# Recognizing the tryptophan loop of a PD(D/E)XK endonuclease domain

A tryptophan sits in a loop of this target, between a lysine and proline on one side and acidic residues on the other. The target is a PD(D/E)XK endonuclease domain-containing protein from unclassified Acidobacteriota, possibly shown as a single domain. All structures and binding changes here come from computation rather than measurement.

Target sequence: MNRKLKNTKRCGERSEAAFLHKASELGFGVAKPWGDSERYDFILDNGRRLLRVQVKATDCLRARAYETRATYTVGKGRAVYGPKDIDFLVAHVIPLDLWYVLPVRVCMPAPMLRFYPHRKAKLMRLEKYREAWHLMGAKFRGAACKKQVPHR

Starting minibinder, 63 residues: GRKYIKKLFREFLEQFRVYKRAKKRMKKGGPSKDDKKILKYLKKVVKKLFRELMKEIRRERRQ

This is the structural model for those sequences.
């Protein structure tokens, strides 16, 4: 039995619970649609708009990056999320408890997203979306302690 | 069971509150056409949660 695969599934469920808590702390109204087959996990209300949010989790470092798919299953294939599906993809880098907040158009057209939280270089395309909750209209900063991201 | 009914009720109340707040905002000339679609879906979800809650309450009463 592959322990990483089992932990990844459970970590995905934990990341959704953590997202619910974080979004509430930041002042969003949060609804988790009761159902199956939706292309997004949550509806957030920022006081001005309703936002469709997909939450993704990643828990292992591969080739100096954490990666996650920006796709969903359609029949026997996969499709990249677009503006008709979601407004934001929010990725949780579980070992670092670090969130990337990505407008859907930033994810397109790549089927795989890579995050480099251990690199100090600000040239990596997605690193400016680290903890970018303001893009969704967050009213509060969280009470979470600032974390140093260790080099690996 | 009763724990599950409590969970469904809490989820219903939370999502109903989000729905009501957004609906009130839209009556004041607020959000886009996209928000209207999301609100319609949320209404459907809230109704489904209510139906499931009532189903579970009736099941508990039959026992």
């Amino acid at each position: 039995m592959n322990r990483k695969l089992k932990n990844t599934k459970r970590c995905g469920e934990r990341s959704e619970a953590a997202f619910l808590h974080k979004a509430s702390e930041l002042g969003f109204g949060v609804a988790k649609p009761w159902g199956d087959s939706e292309r997004y996990d949550f509806i957030l209300d920022n006081g001005r708009r309703l936002l469709r949010v997909q939450v993704k989790a990643t828990d292992c470092l591969r080739a100096r990056a954490y990666e996650t798919r920006a796709t969903y299953t359609v029949g026997k294939g996969r499709a990249v999320y677009g503006p008709k599906d979601i407004d934001f993809l929010v990725a949780h880098v579980i070992p670092l408890d670090l969130w990337y907040v990505l407008p859907v158009r930033v994810c397109m057209p790549a089927p795989m997203l890579r995050f480099y939280p251990h690199r100090k270089a600000k040239l990596m395309r997605l690193e400016k979306y680290r903890e970018a909750w303001h893009l969704m209209g967050a009213k509060f900063r969280g009470a979470a302690c600032k974390k140093q991201v260790p080099h690996r | 069971g009763r724990k599950y009914i409590k969970k469904l009720f809490r989820e219903f109340l939370e999502q109903f509150r989000v729905y009501k707040r957004a609906k009130k905002r839209m009556k004041k000339g607020g959000p886009s056409k996209d928000d209207k679609k999301i609100l319609k879906y949320l209404k459907k979800v809230v109704k489904k949660l209510f139906r499931e809650l009532m189903k579970e309450i009736r099941r508990e009463r039959r026992q």

The binder presents two helices. The first crosses the target's Gly29–Ala31 strand and reaches its Asp45. The second runs from the target's Leu50 and Ile43 to that tryptophan, Trp34. Substitutions always refer to the binder, and each variant is compared with the current lead, initially the starting design.

## The strand surface and its flanking loops

In this model, V18I/R21N/D35R appears to leave the binder far worse at binding the target. No reliable pose emerges. In the lead's first helix, Val18 rests on target Gly29 and Arg21 grazes target Asp45. On the second, Asp35 hydrogen-bonds to the backbone of target Leu50 and lies against target Arg49. An arginine there could be repelled, though the three effects cannot be separated.

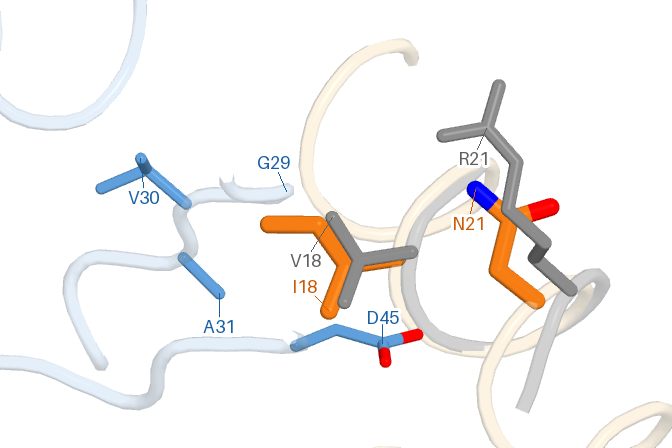
V18I and R21N on the earlier design's pose near target Gly29–Ala31 and Asp45, with old side chains gray, new ones orange and target residues blue. Each close-up shows one of several predicted models, with close polar atoms joined by dashes; some don't hold up in repeat predictions, and the text doesn't count them.

Once Y4E/V18T/K48E is in the sequence, predicted affinity is much lower, and the binder's placement is uncertain. The lead's Tyr4, early in the first helix, brushes target Trp34, while its Lys48, on the second, packs against that ring. Two new carboxylates may suit this acidic loop poorly, and threonine puts a hydroxyl where valine met target Gly29.

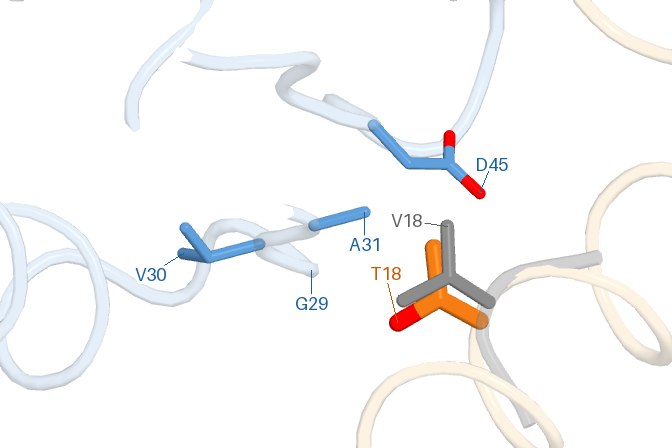
V18T beside target Gly29, Val30, Ala31 and Asp45.

On prediction, K48R seems binding-neutral. Where lysine only packed on target Trp34, arginine hydrogen-bonds to the backbone of Trp34 and Gly35 and forms a salt bridge with target Asp36. Binder Tyr41 also reaches Asp36. Polar contacts may barely repay the cost of displacing water, and the lead is unchanged.

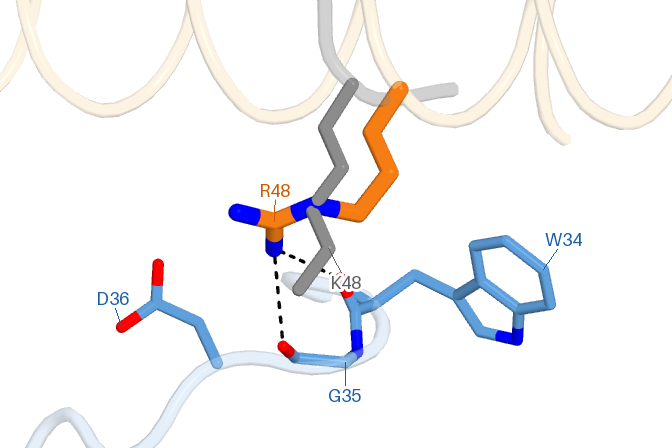
K48R beside target Trp34, Gly35 and Asp36.

Adding R25N/L49I/E52I should make binding far weaker, with no dependable pose computed. The lead's first-helix Arg25 pairs with target Asp45, packs on target Gly47 and Arg48, and hydrogen-bonds to the latter's backbone. Asparagine has neither its reach nor its charge. The binder's second-helix Leu49 and Glu52 both touch target Trp34, so their replacement may also contribute.

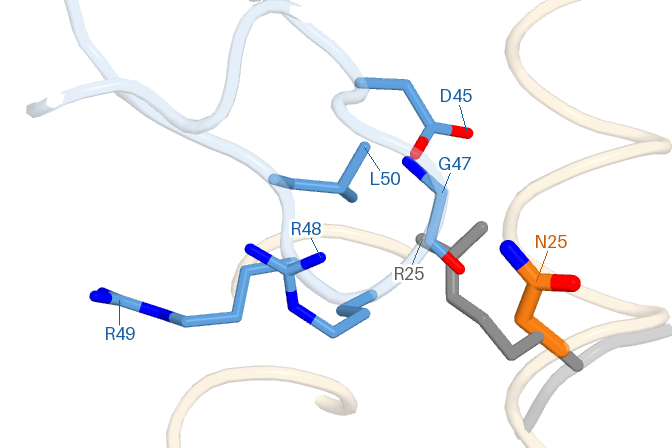
R25N on the earlier design's pose, near target Asp45 and Gly47–Leu50.

In this model, Q15V/D35I/E52F appears to leave the binder much poorer at binding. The complex has no trustworthy arrangement. Binder Gln15, in the first helix, had packed on target Ala31 and Lys32 and hydrogen-bonded to the Lys32 backbone. Hydrophobic side chains at 15 and 35 cannot make such bonds, a plausible cost, while phenylalanine adds bulk beside target Trp34.

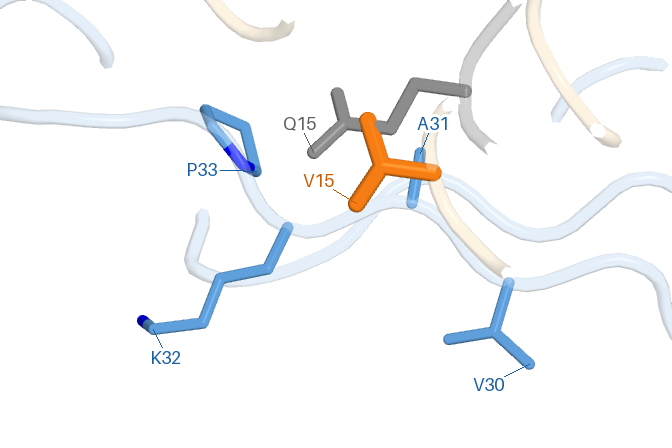
Q15V beside target Val30, Ala31, Lys32 and Pro33.

With R21K/I38W/L39I in the sequence, affinity is expected to fall sharply. The pose is again unresolved. In the lead's second helix, Ile38 fits against target Ile43, Leu50 and Arg52, and Leu39 also touches Leu50. Tryptophan may be too large for this patch, although the branched isoleucine and the lysine near target Asp45 arrive with it.

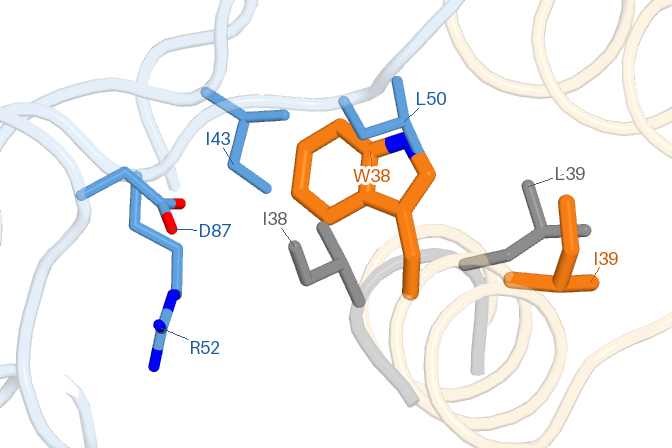
I38W and L39I on the earlier design's pose, near target Ile43, Leu50, Arg52 and Asp87.

R25E seems to hurt predicted binding severely. This substitution alone is enough to leave the binder without a credible pose. It puts a negative charge where arginine formed a salt bridge with target Asp45, so attraction probably becomes repulsion. The starting design remains the lead.

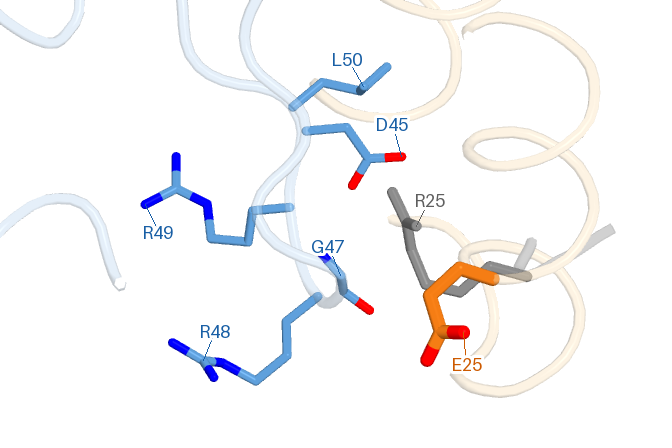
R25E on the earlier design's pose, near target Asp45 and Gly47–Leu50.

## Around target Ala31 and Lys32

Adding Q15D should make binding far tighter, according to the model. Aspartate keeps the hydrogen bond to the target's Lys32 backbone and the contact with Ala31, but gives up packing on Lys32. Binder Val18 now reaches target Val30 and Ala31, and binder Leu42 reaches Ala31, while binder Tyr41 leaves target Tyr40. The shorter side chain may let both helices settle onto the strand. This variant becomes the lead.

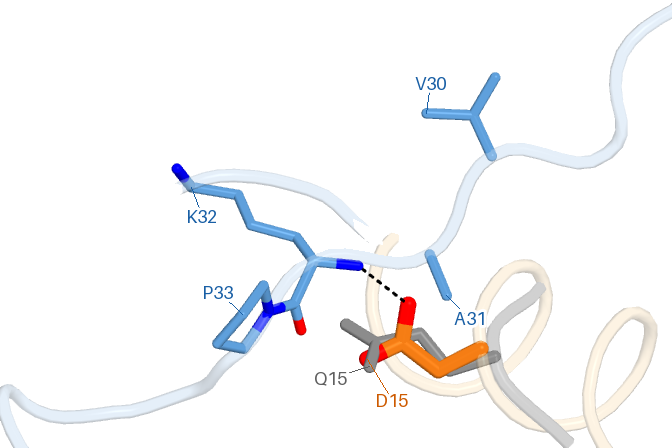
Q15D beside target Val30, Ala31, Lys32 and Pro33.

In this model, Y4R/E11H/K48R appears to improve binding. Binder Glu11, in the first helix, only skimmed target Trp34, whereas histidine packs on Trp34 and Lys32 and hydrogen-bonds to the Lys32 backbone. Like their predecessors, binder Arg4 brushes Trp34 and binder Arg48 packs on it. The new contacts point toward histidine without isolating its effect. All three substitutions are carried forward.

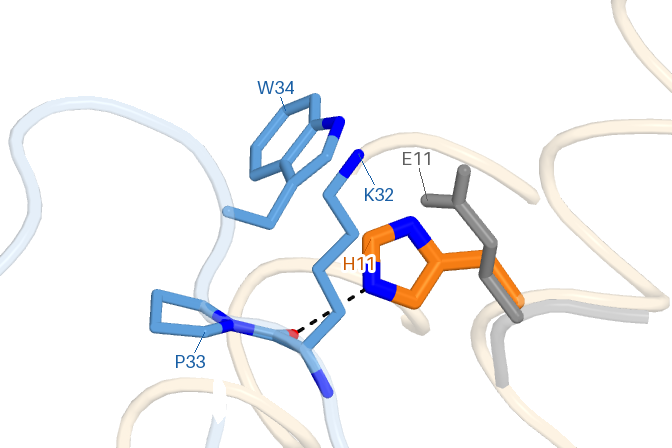
E11H beside target Lys32, Pro33 and Trp34.

## The Leu50 strand and the acidic residues

Once K28R/D35S/E52A is in the sequence, computed affinity is lower. In the current lead, Asp35 forms a salt bridge with target Arg49 as well as its bond to the Leu50 backbone. Serine loses both, a likely cost, and binder Leu42 slips off target Ala31. Binder Ala52 still touches target Trp34, and first-helix position 28 makes no lasting contact either way.

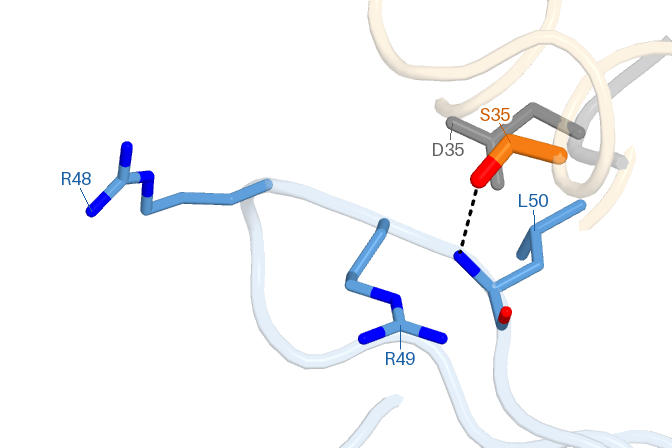
D35S beside target Arg48, Arg49 and Leu50.

E14M/D34S/Y41H seems to help predicted binding. On the first helix, Met14 packs on target Leu20, where glutamate only grazed target Val30. On the second, Tyr41 lay against target Pro33, Glu38 and Ile43. Histidine gives up Ile43 but packs on and hydrogen-bonds to target Asp36 and Tyr40, so a smaller polar ring may suit this loop. Binder Arg48 gains target Gly35, and binder position 34 stays clear of the target. The set enters the lead, with credit undivided.

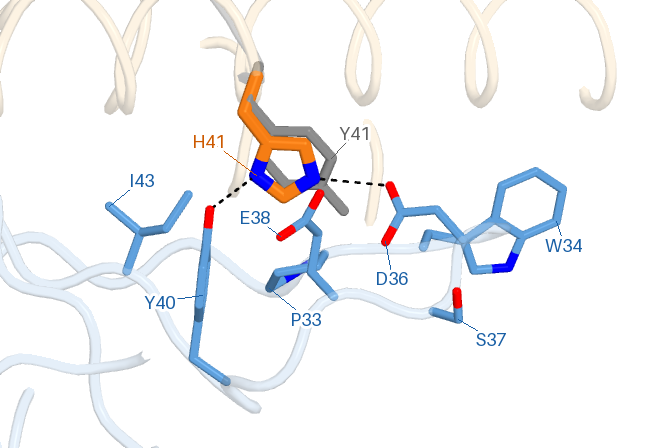
Y41H among target Pro33, Trp34, Asp36, Glu38, Tyr40 and Ile43.

Adding M26A/L39W/R48Q is expected to weaken binding. The lead's Met26, on the first helix, and Leu39 both pack on target Leu50; alanine loses contact and tryptophan hardly makes any. Glutamine stays on target Trp34 but lacks arginine's present backbone hydrogen bond there and its salt bridge to target Asp36. Binder Arg25 and Asp35 gain contacts with target Gly47 and Leu50 respectively, apparently too little to offset the losses.

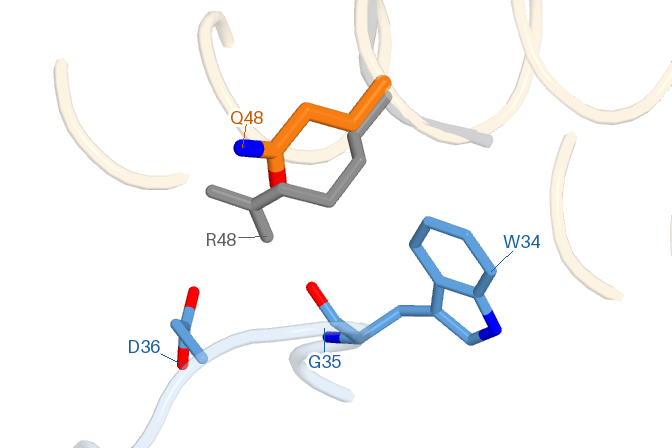
R48Q beside target Trp34, Gly35 and Asp36.

In this model, R25K/D35F/R48T appears to leave the binder worse at binding. Lysine preserves the salt bridge to target Asp45 and bonds to the Gly47 backbone, but leaves target Arg48. Phenylalanine trades the bond to target Leu50 for packing on Arg49 and Leu50, and threonine retains only packing on target Trp34. The binder also loses Met26 and Leu42 packing and the His41 bond to target Asp36, suggesting a broadly loosened fit.

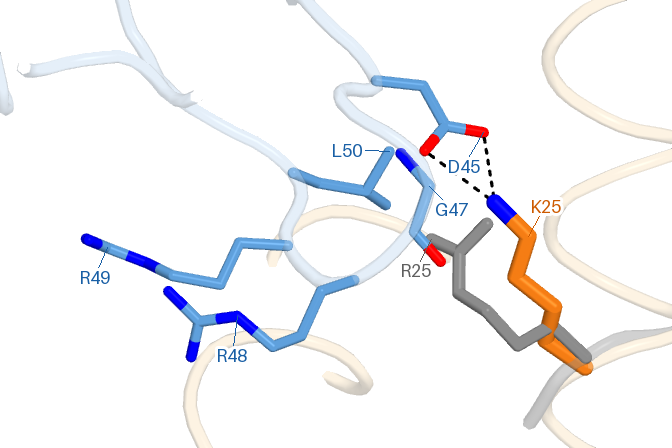
R25K beside target Asp45 and Gly47–Leu50.

With R21K in the sequence, predicted affinity is essentially unchanged. The lead's Arg21 now lies near the like charge of target Lys139, while lysine makes no persistent contact. That proximity evidently costs little, and the lead keeps arginine.

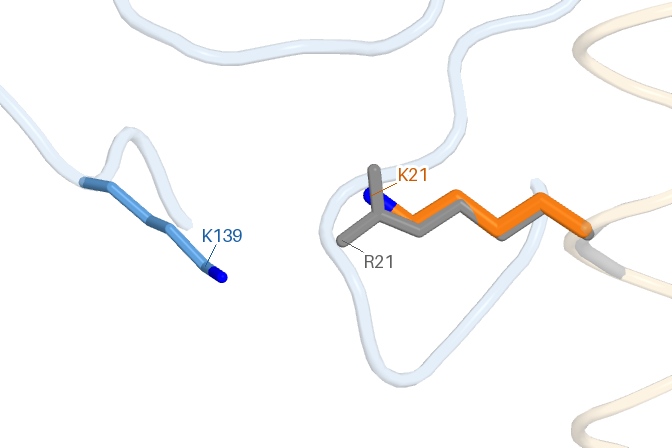
R21K near target Lys139.

R25L/L39M/H41E seems to hurt modelled binding badly. Leucine touches target Gly47 but cannot pair with Asp45. Glutamate abandons the histidine's hydrogen bonds and sits close to the like charge of target Glu38. Methionine maintains packing on target Leu50, so the charge changes are the likelier causes. Binder Leu42 and Arg48 lose contacts as well.

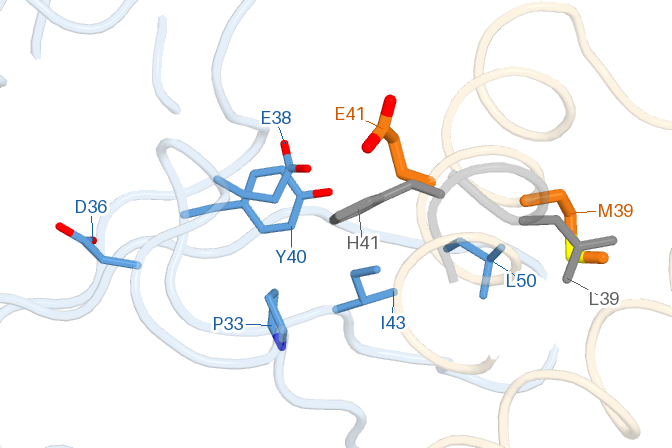
H41E and L39M near target Pro33, Asp36, Glu38, Tyr40, Ile43 and Leu50.

## The rim around target Trp34

Adding L8Q should make little difference to computed binding. The lead's first-helix Leu8 packs on target Trp34, but glutamine does not, and binder Val45 also leaves the ring. Other residues around it may suffice. The lead keeps leucine.

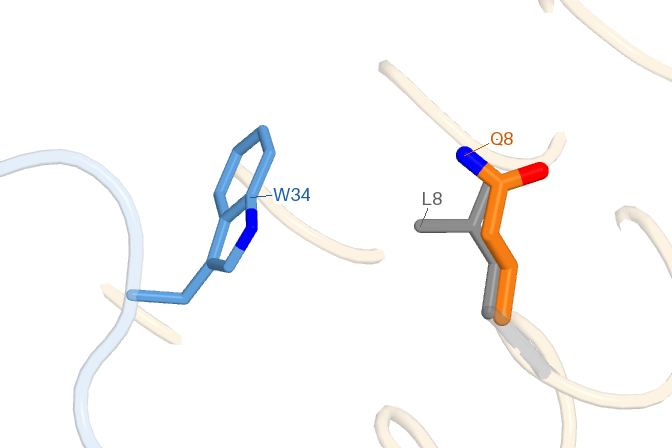
L8Q near target Trp34.

In this model, R48K appears to leave the binder no better or worse at binding. Lysine packs on target Trp34 and hydrogen-bonds to the backbone of Gly35 instead of Trp34. The salt bridge to target Asp36 disappears without evident cost, and the lead stands.

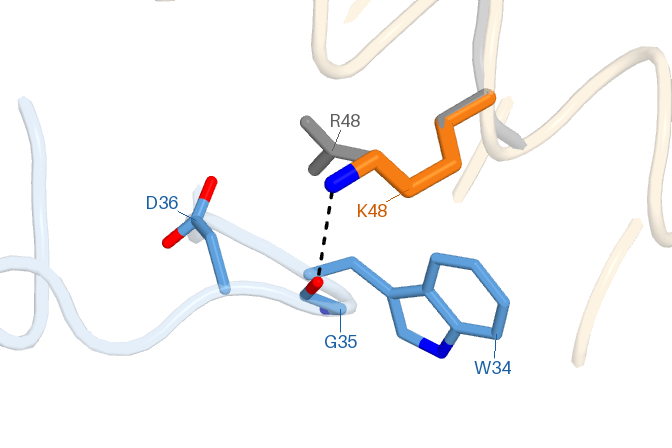
R48K beside target Trp34, Gly35 and Asp36.

Once R48M is in the sequence, predicted affinity is about the same. Methionine packs on target Trp34 and Asp36 with none of arginine's polar bonds. A long, flexible side chain seems sufficient here even without charge. Arginine stays in the lead.

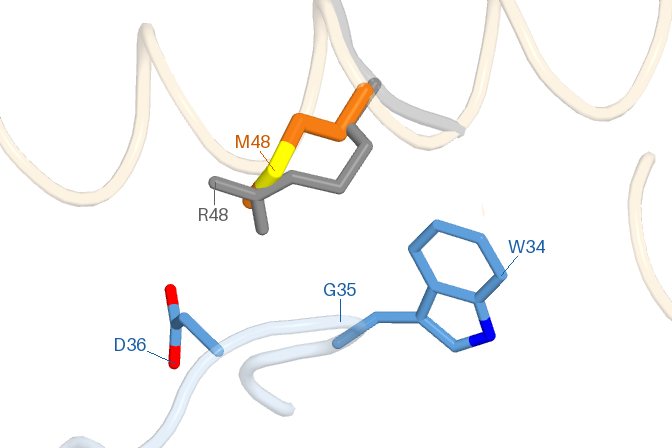
R48M beside target Trp34, Gly35 and Asp36.

## The assembled interface

The best design carries Y4R/E11H/E14M/Q15D/D34S/Y41H/K48R. It is predicted to bind far better than the start, with a confidently modelled interface.

Final sequence: GRKRIKKLFRHFLMDFRVYKRAKKRMKKGGPSKSDKKILKHLKKVVKRLFRELMKEIRRERRQ

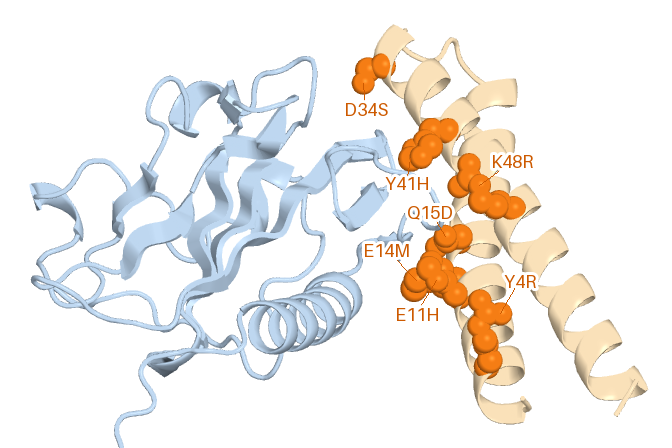
The final complex, with the target pale blue, the binder pale orange and side chains that differ from the start as orange spheres.

The clearest preferences in the predictions are at binder positions 15 and 25, each supported by a single substitution. They favor a short aspartate at 15, bonding to the target's Lys32 backbone, and arginine at 25, opposite target Asp45.

Combined substitutions suggest the rest. The predictions favor histidine at binder position 11 against target Lys32 and Trp34, histidine at 41 against target Asp36 and Tyr40, methionine at 14 on target Leu20, and aspartate at 35 by the target's Leu50 backbone. Aliphatic binder residues supply the packing, with Val18 and Leu42 at target Ala31, and Met26, Ile38 and Leu39 around target Leu50. Binder position 48 accepts arginine, lysine or methionine against target Trp34, and positions 8 and 21 tolerate the alternatives tried.

Above all, the predictions disfavor glutamate at binder position 25. With less certainty, they argue against acidic residues at 41 and 48, tryptophan at 38 or 39, and replacing the aspartate at 35.